A phenylalanine sits in a loop near the start of our target, a nitroreductase from a Saprospiraceae bacterium, offering an aromatic ring in a site rich in charged side chains. Facing it is a 66-residue minibinder. Nothing here has been measured: every structure and every effect on binding is a computed prediction.

Here is the target: MHPVSEIIRKRRAVFEGAFTGGEIPQAILNEILENANWAPTHKLTEPWRFILYSGEARQELSEIVGGAFKKFTPEDAFSEIKWRKIAQKPLQASATIVLLMQRDPKASLPEWEEEAAVACAIQNMWLTCAAYHIGAYWSSPGFLVNHGRELFDLPEGQSLLGLLYMGTVADDYWPTGERGDWQDKVVFRR

And here is the starting binder: MIKIKDLSEADQKRIAKIAYRVARESPLPGDDDRDELQEEIAKAVSKAFGTDDFDFDDINIYGSII

In silico complex, binder last:
């Protein structure tokens, strides 16, 4: 099996309960971000934008995320337990990337193409995390995604696609995955 | 308490298959309902193995499959 296949199949959503609170070296964070920039884009619009939160700045993100949950969650769906869990996520992560899409000003591409390009960039980052034994997951709750412009003071044409939480995990921890049969999703024309 | 990471490969795979089935069949809404889905998966695993001795607090079973 090709080495790239091993990394692709290794990638998992690894949530904050498995994070050990270690630091991710800046050189690895830079490589994660650089690998995102190698994602394919039609017409090279390169629509991905990122804000990295690490170190003491994680407190600021905790306040943004927790505040958004409190402000935008209807009273009948609000739970103080959920609110505290949500606000703790950025503090449990070693680093978090705010995932943004900047629409090309010419609007020459359908929006779905630029969304797909950002998803490819996110997948590149996620694969890089797996290669370094770094846990990560993409969180896209409505209370954040539907309010990204206000929460992060985004410029026109820019929208929030979620957060990539990243954290160190134990050396002997990596979850087992499962998929349906890939052959059920393929039609060969021969 | 039984930790999932300490189980055999076969048992971990069996748990992943249960988690996959429950996640695809669940009527729960998608927005940040991860804890509720985790509880459904934990119940299904406990039923399938005939024990509630599993320690699910260390890992998110749903997260393990996506």
């Amino acid at each position: 099996m090709h080495p790239v296949s091993e990394i692709i199949r290794k990638r998992r959503a690894v949530f904050e309960g498995a994070f050990t609170g270690g630091e991710i070296p800046q050189a690895i964070l830079n490589e994660i971000l650089e690998n995102a920039n190698w994602a394919p884009t039609h017409k090279l619009t390169e629509p991905w934008r990122f804000i990295l939160y690490s170190g003491e700045a994680r407190q600021e993100l905790s306040e943004i995320v927790g505040g958004a949950f409190k402000k935008f969650t209807p009273e009948d769906a609000f739970s103080e337990i959920k609110w505290r869990k949500i606000a703790q996520k950025p503090l449990q992560a070693s680093a978090t990337i705010v995932l943004l899409m900047q629409r090309d000003p010419k609007a020459s591409l359908p929006e779905w193409e630029e969304e797909a390009a950002v998803a490819c960039a996110i997948q590149n980052m996620w694969l890089t995390c797996a290669a370094y034994h770094i846990g990560a997951y993409w969180s896209s709750p409505g209370f954040l995604v539907n309010h990204g412009r206000e929460l992060f003071d985004l410029p026109e044409g820019q929208s929030l696609l979620g957060l990539l939480y990243m954290g160190t995990v134990a050396d002997d921890y990596w979850p087992t995955g499962e998929r349906g049969d890939w052959q059920d999703k393929v039609v060969f024309r021969r | 308490m039984i930790k999932i990471k300490d189980l055999s490969e076969a048992d971990q795979k069996r748990i992943a298959k249960i988690a996959y089935r429950v996640a695809r069949e669940s009527p729960l809404p998608g927005d940040d309902d991860r804890d509720e889905l985790q509880e459904e998966i934990a119940k299904a695993v406990s039923k399938a193995f005939g024990t509630d001795d599993f320690d699910f607090d260390d890992i998110n079973i749903y997260g393990s499959i996506i």

That ring is the target's Phe15. The binder's first helix lies along target residues 176 to 180, its second brings charges to Glu16, Lys82 and Lys85, and its tail reaches Arg11 to Ala13. Substitutions are always in the binder, and each design is compared with the reference, the best so far.

We begin with I66V, for which the computed binding is essentially unaltered. The binder's terminal isoleucine rests on the target's Ala13 and makes a backbone hydrogen bond to Arg11. The shorter valine trades these for contact with Trp138, apparently an even exchange.

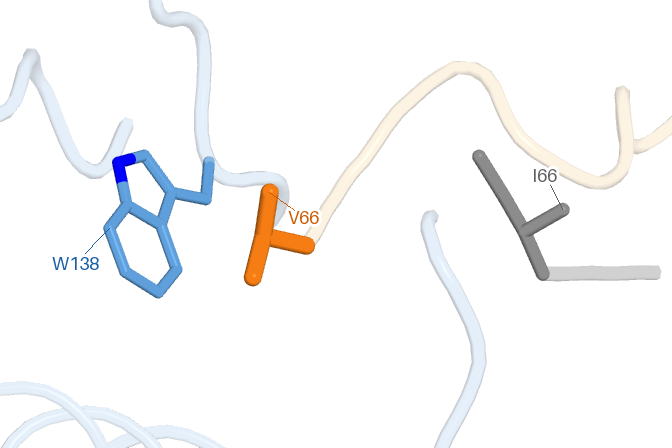
I66V beside the target's Trp138, with the old side chain gray, the new one orange and the target blue. In every panel, a dashed line is a polar contact in that particular model; the discussion ignores those that don't recur across predictions.

Together, A16I, K17V and I65E reduce predicted affinity. They replace an alanine grazing target residues 176 to 178, a lysine lying against Glu178, and an isoleucine whose backbone bonds to Arg179. This design cannot be placed reliably on the target, so we cannot single out a cause.

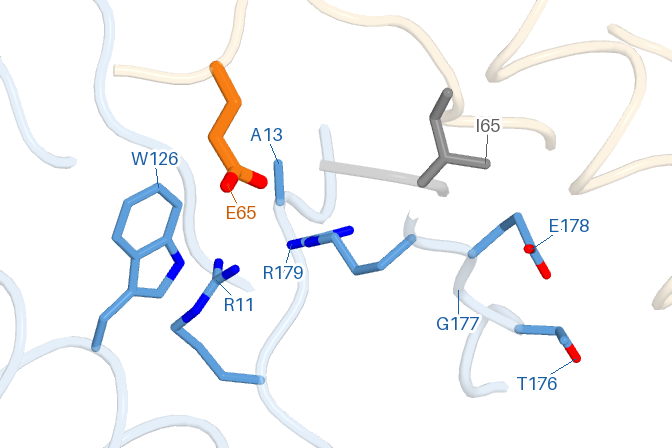
I65E laid onto the earlier pose, near target residues including Arg11, Ala13 and Arg179.

With I59Y, predicted affinity holds. Isoleucine in the third helix only brushes the target's Tyr173. Tyrosine reaches Pro175 and Thr176 too, but just as lightly, so its bulk seems to buy little.

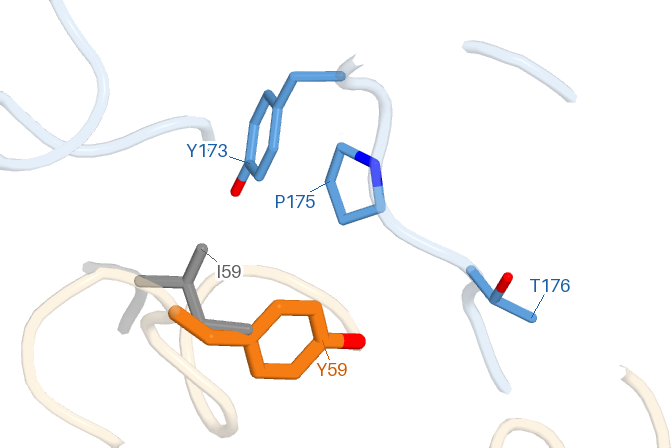
I59Y near the target's Tyr173, Pro175 and Thr176.

For R34Y with I66V, we compute much the same binding. The binder's Arg34 lies on Phe15, pairs with Glu16 and hydrogen-bonds to Tyr137, but sits near the like charge of Lys89. Tyrosine gives up the polar bonds and leans on Phe15 and Lys89, while Val66 makes backbone bonds to Arg11 and Ala13. The pose shifts, and the binder's Lys13 loses its salt bridge to Glu178. Gains and losses may cancel.

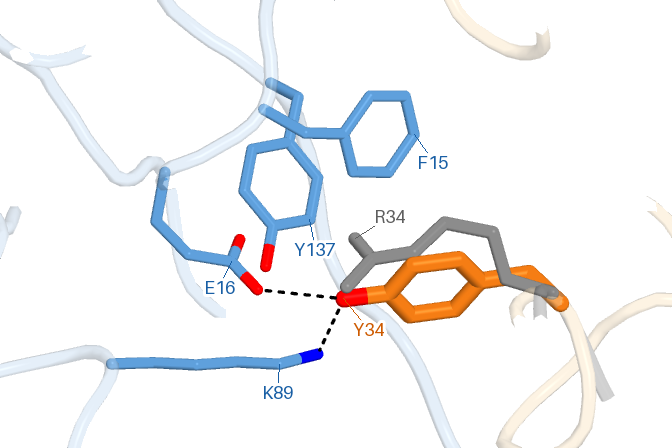
R34Y among the target's Phe15, Glu16, Lys89 and Tyr137.

The pair Q38N and S64L is predicted to be neutral. Neither side chain at 38 engages the target steadily. In the tail, leucine keeps serine's contact with Pro175 but loses the backbone bond to Arg12, at no evident cost in this pose.

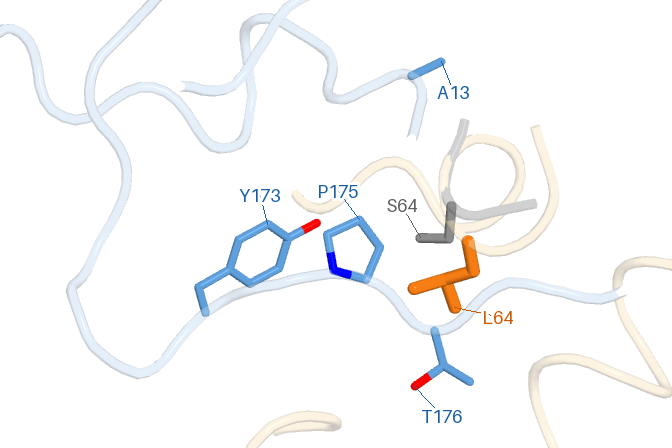
S64L near the target's Ala13, Tyr173, Pro175 and Thr176.

After E36Q and S64T, modelled affinity stays level. Removing the charge at 36 breaks a salt bridge to the target's Lys82, and Thr64 merely skims Arg12 and residues 176 to 178. That bridge looks dispensable, as exposed ion pairs often are.

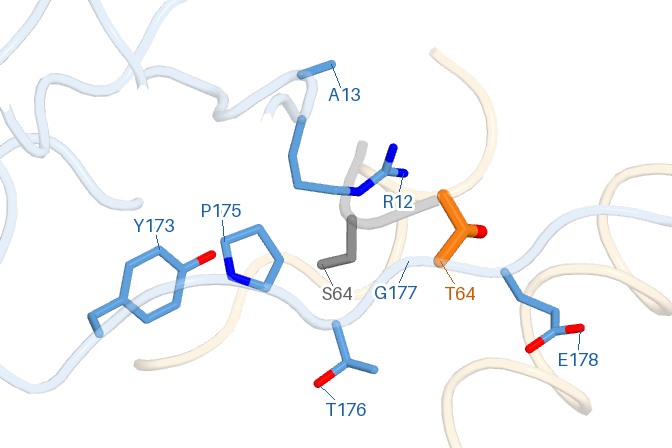
S64T near the target's Arg12, Pro175 and Thr176.

Computed binding for K17M is about the same. Methionine lies against the target's Glu178 just as lysine does, suggesting that a long, flexible chain matters more here than charge.

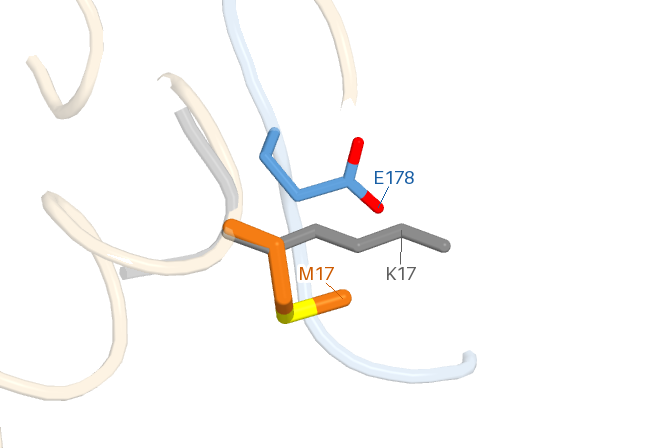
K17M against the target's Glu178.

Combining K17L and S64L lowers predicted affinity. No dependable pose emerges, so we cannot follow the old contacts with Glu178, Arg12 and Pro175. Since Leu64 was tolerated earlier, suspicion falls on the branched leucine at 17, though the combination could be responsible.

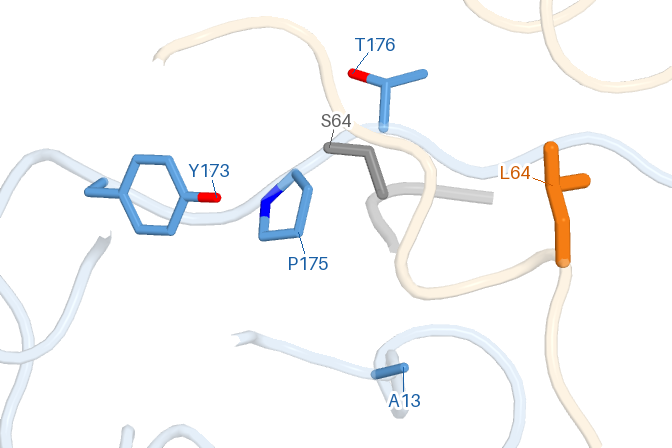
S64L laid onto the earlier pose, near the target's Ala13, Tyr173, Pro175 and Thr176.

As a result of A16N, predicted affinity increases. Alanine in the first helix hardly reaches the target's loop. Asparagine hydrogen-bonds to both the backbone and the side chain of Thr176 and settles against Glu178. A short amide can donate and accept hydrogen bonds, which plausibly suits this polar stretch. This design becomes the reference.

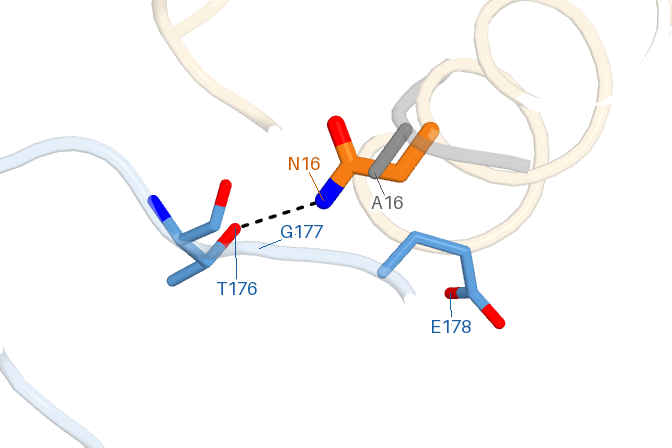
A16N beside the target's Thr176, Gly177 and Glu178.

For I4W with G63V, the computation gives tighter binding. Ile4 has no stable partner, and Gly63 grazes the target's Ala13 and Phe15; both replacements just graze Thr176. The larger changes are elsewhere. The binder's Ile61 now rests on Gly17 and Ala18 and makes a backbone bond to Tyr173, while the tail loses backbone bonds to Arg11 and Arg179. A reseated third helix may explain the gain, though neither substitution can claim it alone. We carry both forward.

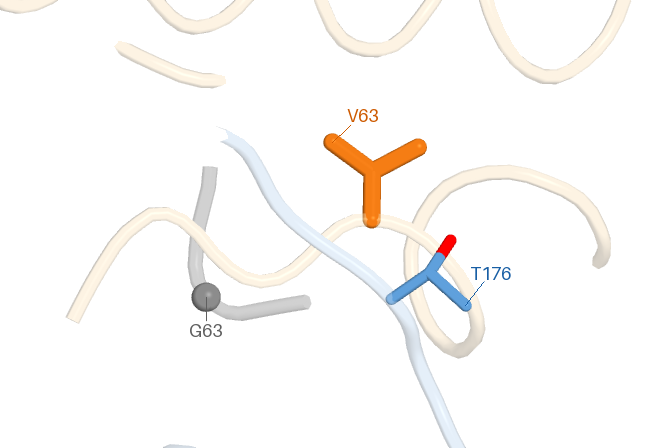
G63V near the target's Thr176, with the old binder laid onto the new pose.

The K5R and N16K substitutions reduce expected affinity. Arg5 keeps the salt bridge to the target's Asp172, Lys16 still hydrogen-bonds to Thr176, and the binder's Ser64 even gains a bond to Arg12. These contacts do not explain the decline.

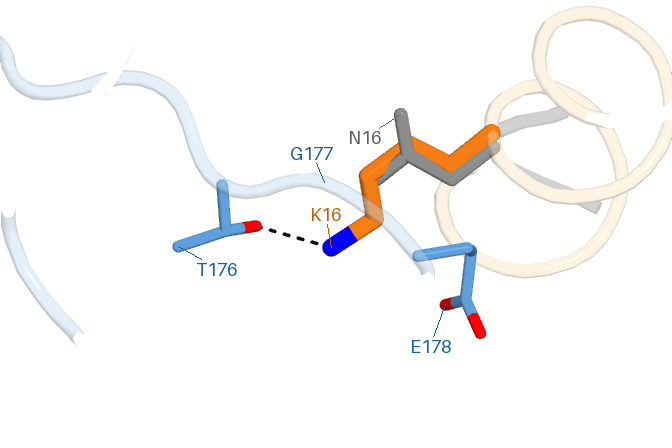
N16K beside the target's Thr176, Gly177 and Glu178.

With Y62L, predicted affinity decreases. In the reference, Tyr62 lies against the target's Tyr173 and bonds backbone to backbone with Thr176. Leucine keeps no lasting contact, and neighbouring Ile61 comes off Gly17. The aromatic ring probably helps seat this whole helix.

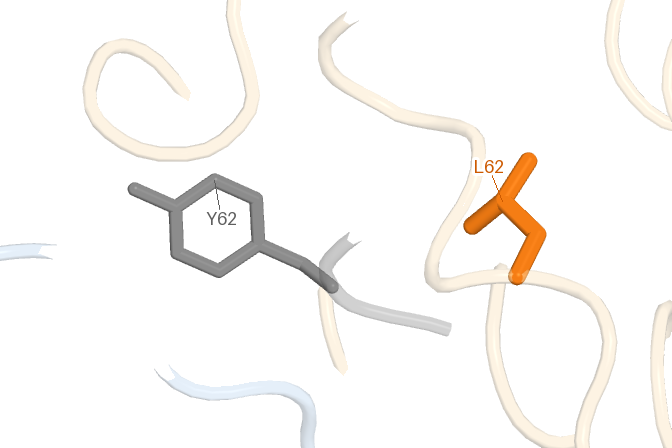
Y62L, with the old binder laid onto the new pose and no target residue near enough to draw.

For R34A with S64K, we compute weaker binding. Alanine abandons arginine's contacts with the target's Phe15 and Glu16. Ser64 by now nestles against Arg12 and Pro175 and hydrogen-bonds to the backbones of Ala13 and Thr176; lysine replaces all that with contact on Phe15. Either loss could matter.

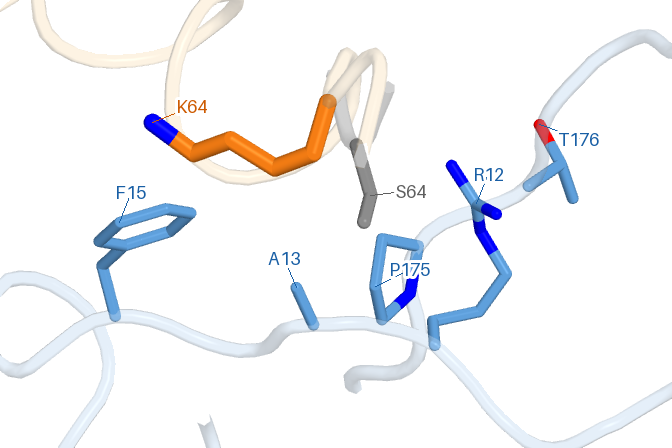
S64K among the target's Arg12, Ala13, Phe15, Pro175 and Thr176.

Taken together, K13Y, R34Q and S64D diminish predicted affinity. Tyr13 and Gln34 stay against the target's Glu178 and Phe15, respectively, but the salt bridges to Glu178 and Glu16 disappear. Asp64 forms new ones with Arg12 and Arg179 and keeps the backbone bond to Thr176. Meanwhile, Ile65 meets Phe15, but positions 64 and 66 lose their bonds to Ala13. The new ion pairs apparently cannot cover the losses.

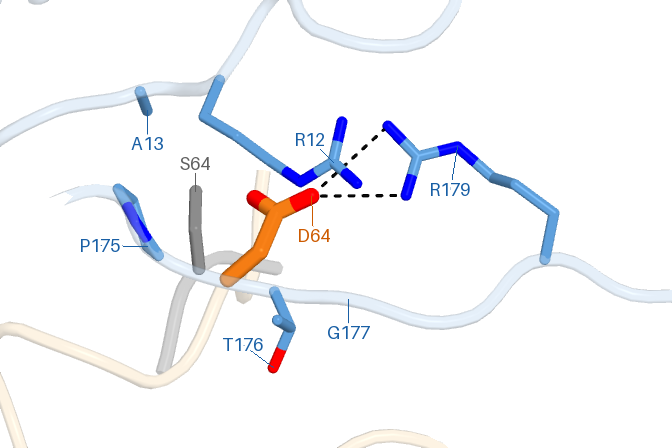
S64D among the target's Arg12, Ala13, Thr176 and Arg179.

Following I61L and I66W, modelled affinity rises. Leu61 stays on the target's Gly17 and Ala18 and keeps the backbone bond to Tyr173, though it no longer leans on that residue. Trp66 retains the backbone bond to Ala13, adds one to Arg12, and lies against Phe15. The binder's Tyr20 also settles onto Gly180. Ring against ring is an attractive explanation, but tryptophan is not tested alone. Both substitutions enter the reference.

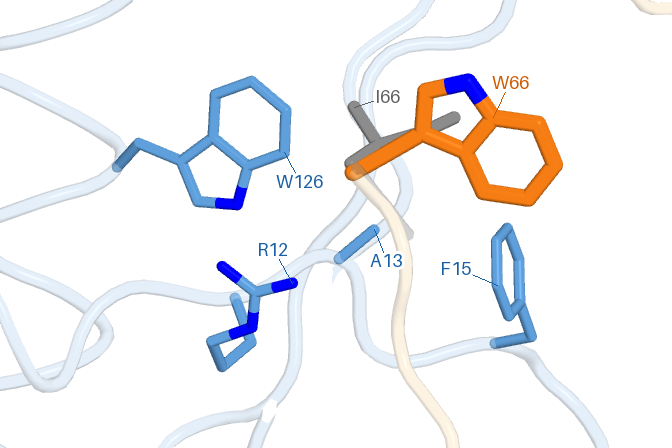
I66W among the target's Arg12, Ala13, Phe15 and Trp126.

For D6E, E40K and I65V, the prediction is stronger binding. Positions 6 and 40 have no persistent target contact before or after. Ile65 only brushes Arg12, whereas Val65 makes a backbone bond to Arg179, and Ser64 eases off Arg12. The smaller side chain may let the tail sit better, although the charge reversal at 40 could act indirectly. We keep all three.

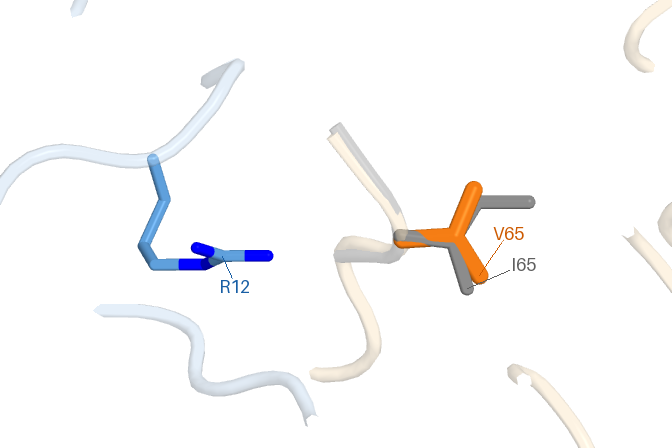
I65V near the target's Arg12.

The K47E and D58N substitutions are neutral for predicted affinity. They alter charges in the second and third helices, but neither position holds onto the target in either form, consistent with the lack of effect.

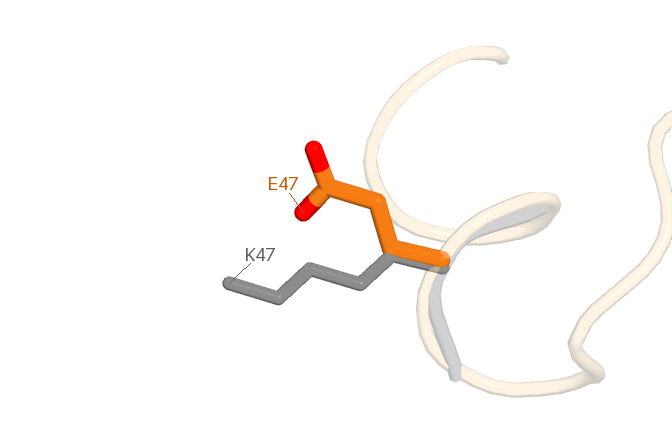
K47E, with no target residue near enough to draw.

Our best design therefore carries I4W, D6E, A16N, E40K, I61L, G63V, I65V and I66W. It is predicted to bind far better than the starting design, with a confidently modelled interface.

Here is its sequence: MIKWKELSEADQKRINKIAYRVARESPLPGDDDRDELQEKIAKAVSKAFGTDDFDFDDINLYVSVW

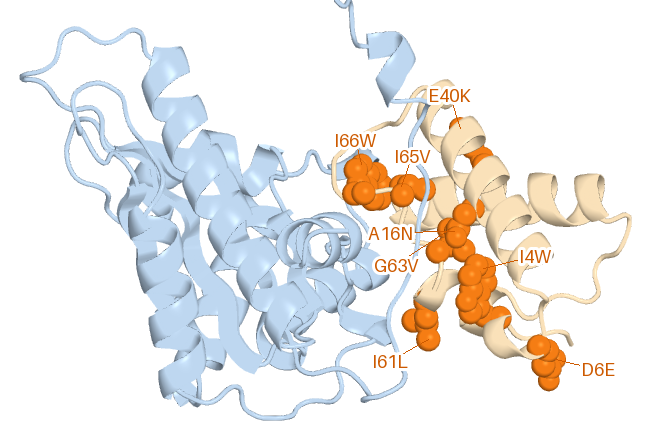
The final complex, with the target pale blue, the binder pale orange and the changed side chains as orange spheres.

So what does this target want? Along its loop from Asp172 to Gly180, the predictions favor a short amide at binder position 16 to hydrogen-bond with Thr176, a long unbranched chain at 17, and an aromatic ring at 62 against Tyr173. The best design also keeps Tyr20 across this loop, with Lys5 and Lys13 pairing with Asp172 and Glu178.

Around the target's Phe15, they favor a large side chain at binder position 34, arginine or possibly tyrosine, and tryptophan at 66 together with leucine at 61 over Gly17. In the tail, serine at 64 and valine at 65 accompany backbone bonds to both target loops.

The choices to avoid are leucine at 62 and, less certainly because they come in combinations, branched side chains at 17, lysine at 16, alanine or glutamine at 34, and a charge at 64. In these models, extra salt bridges guarantee nothing, and the favored designs pair aromatic contact with hydrogen bonds to the target's backbone.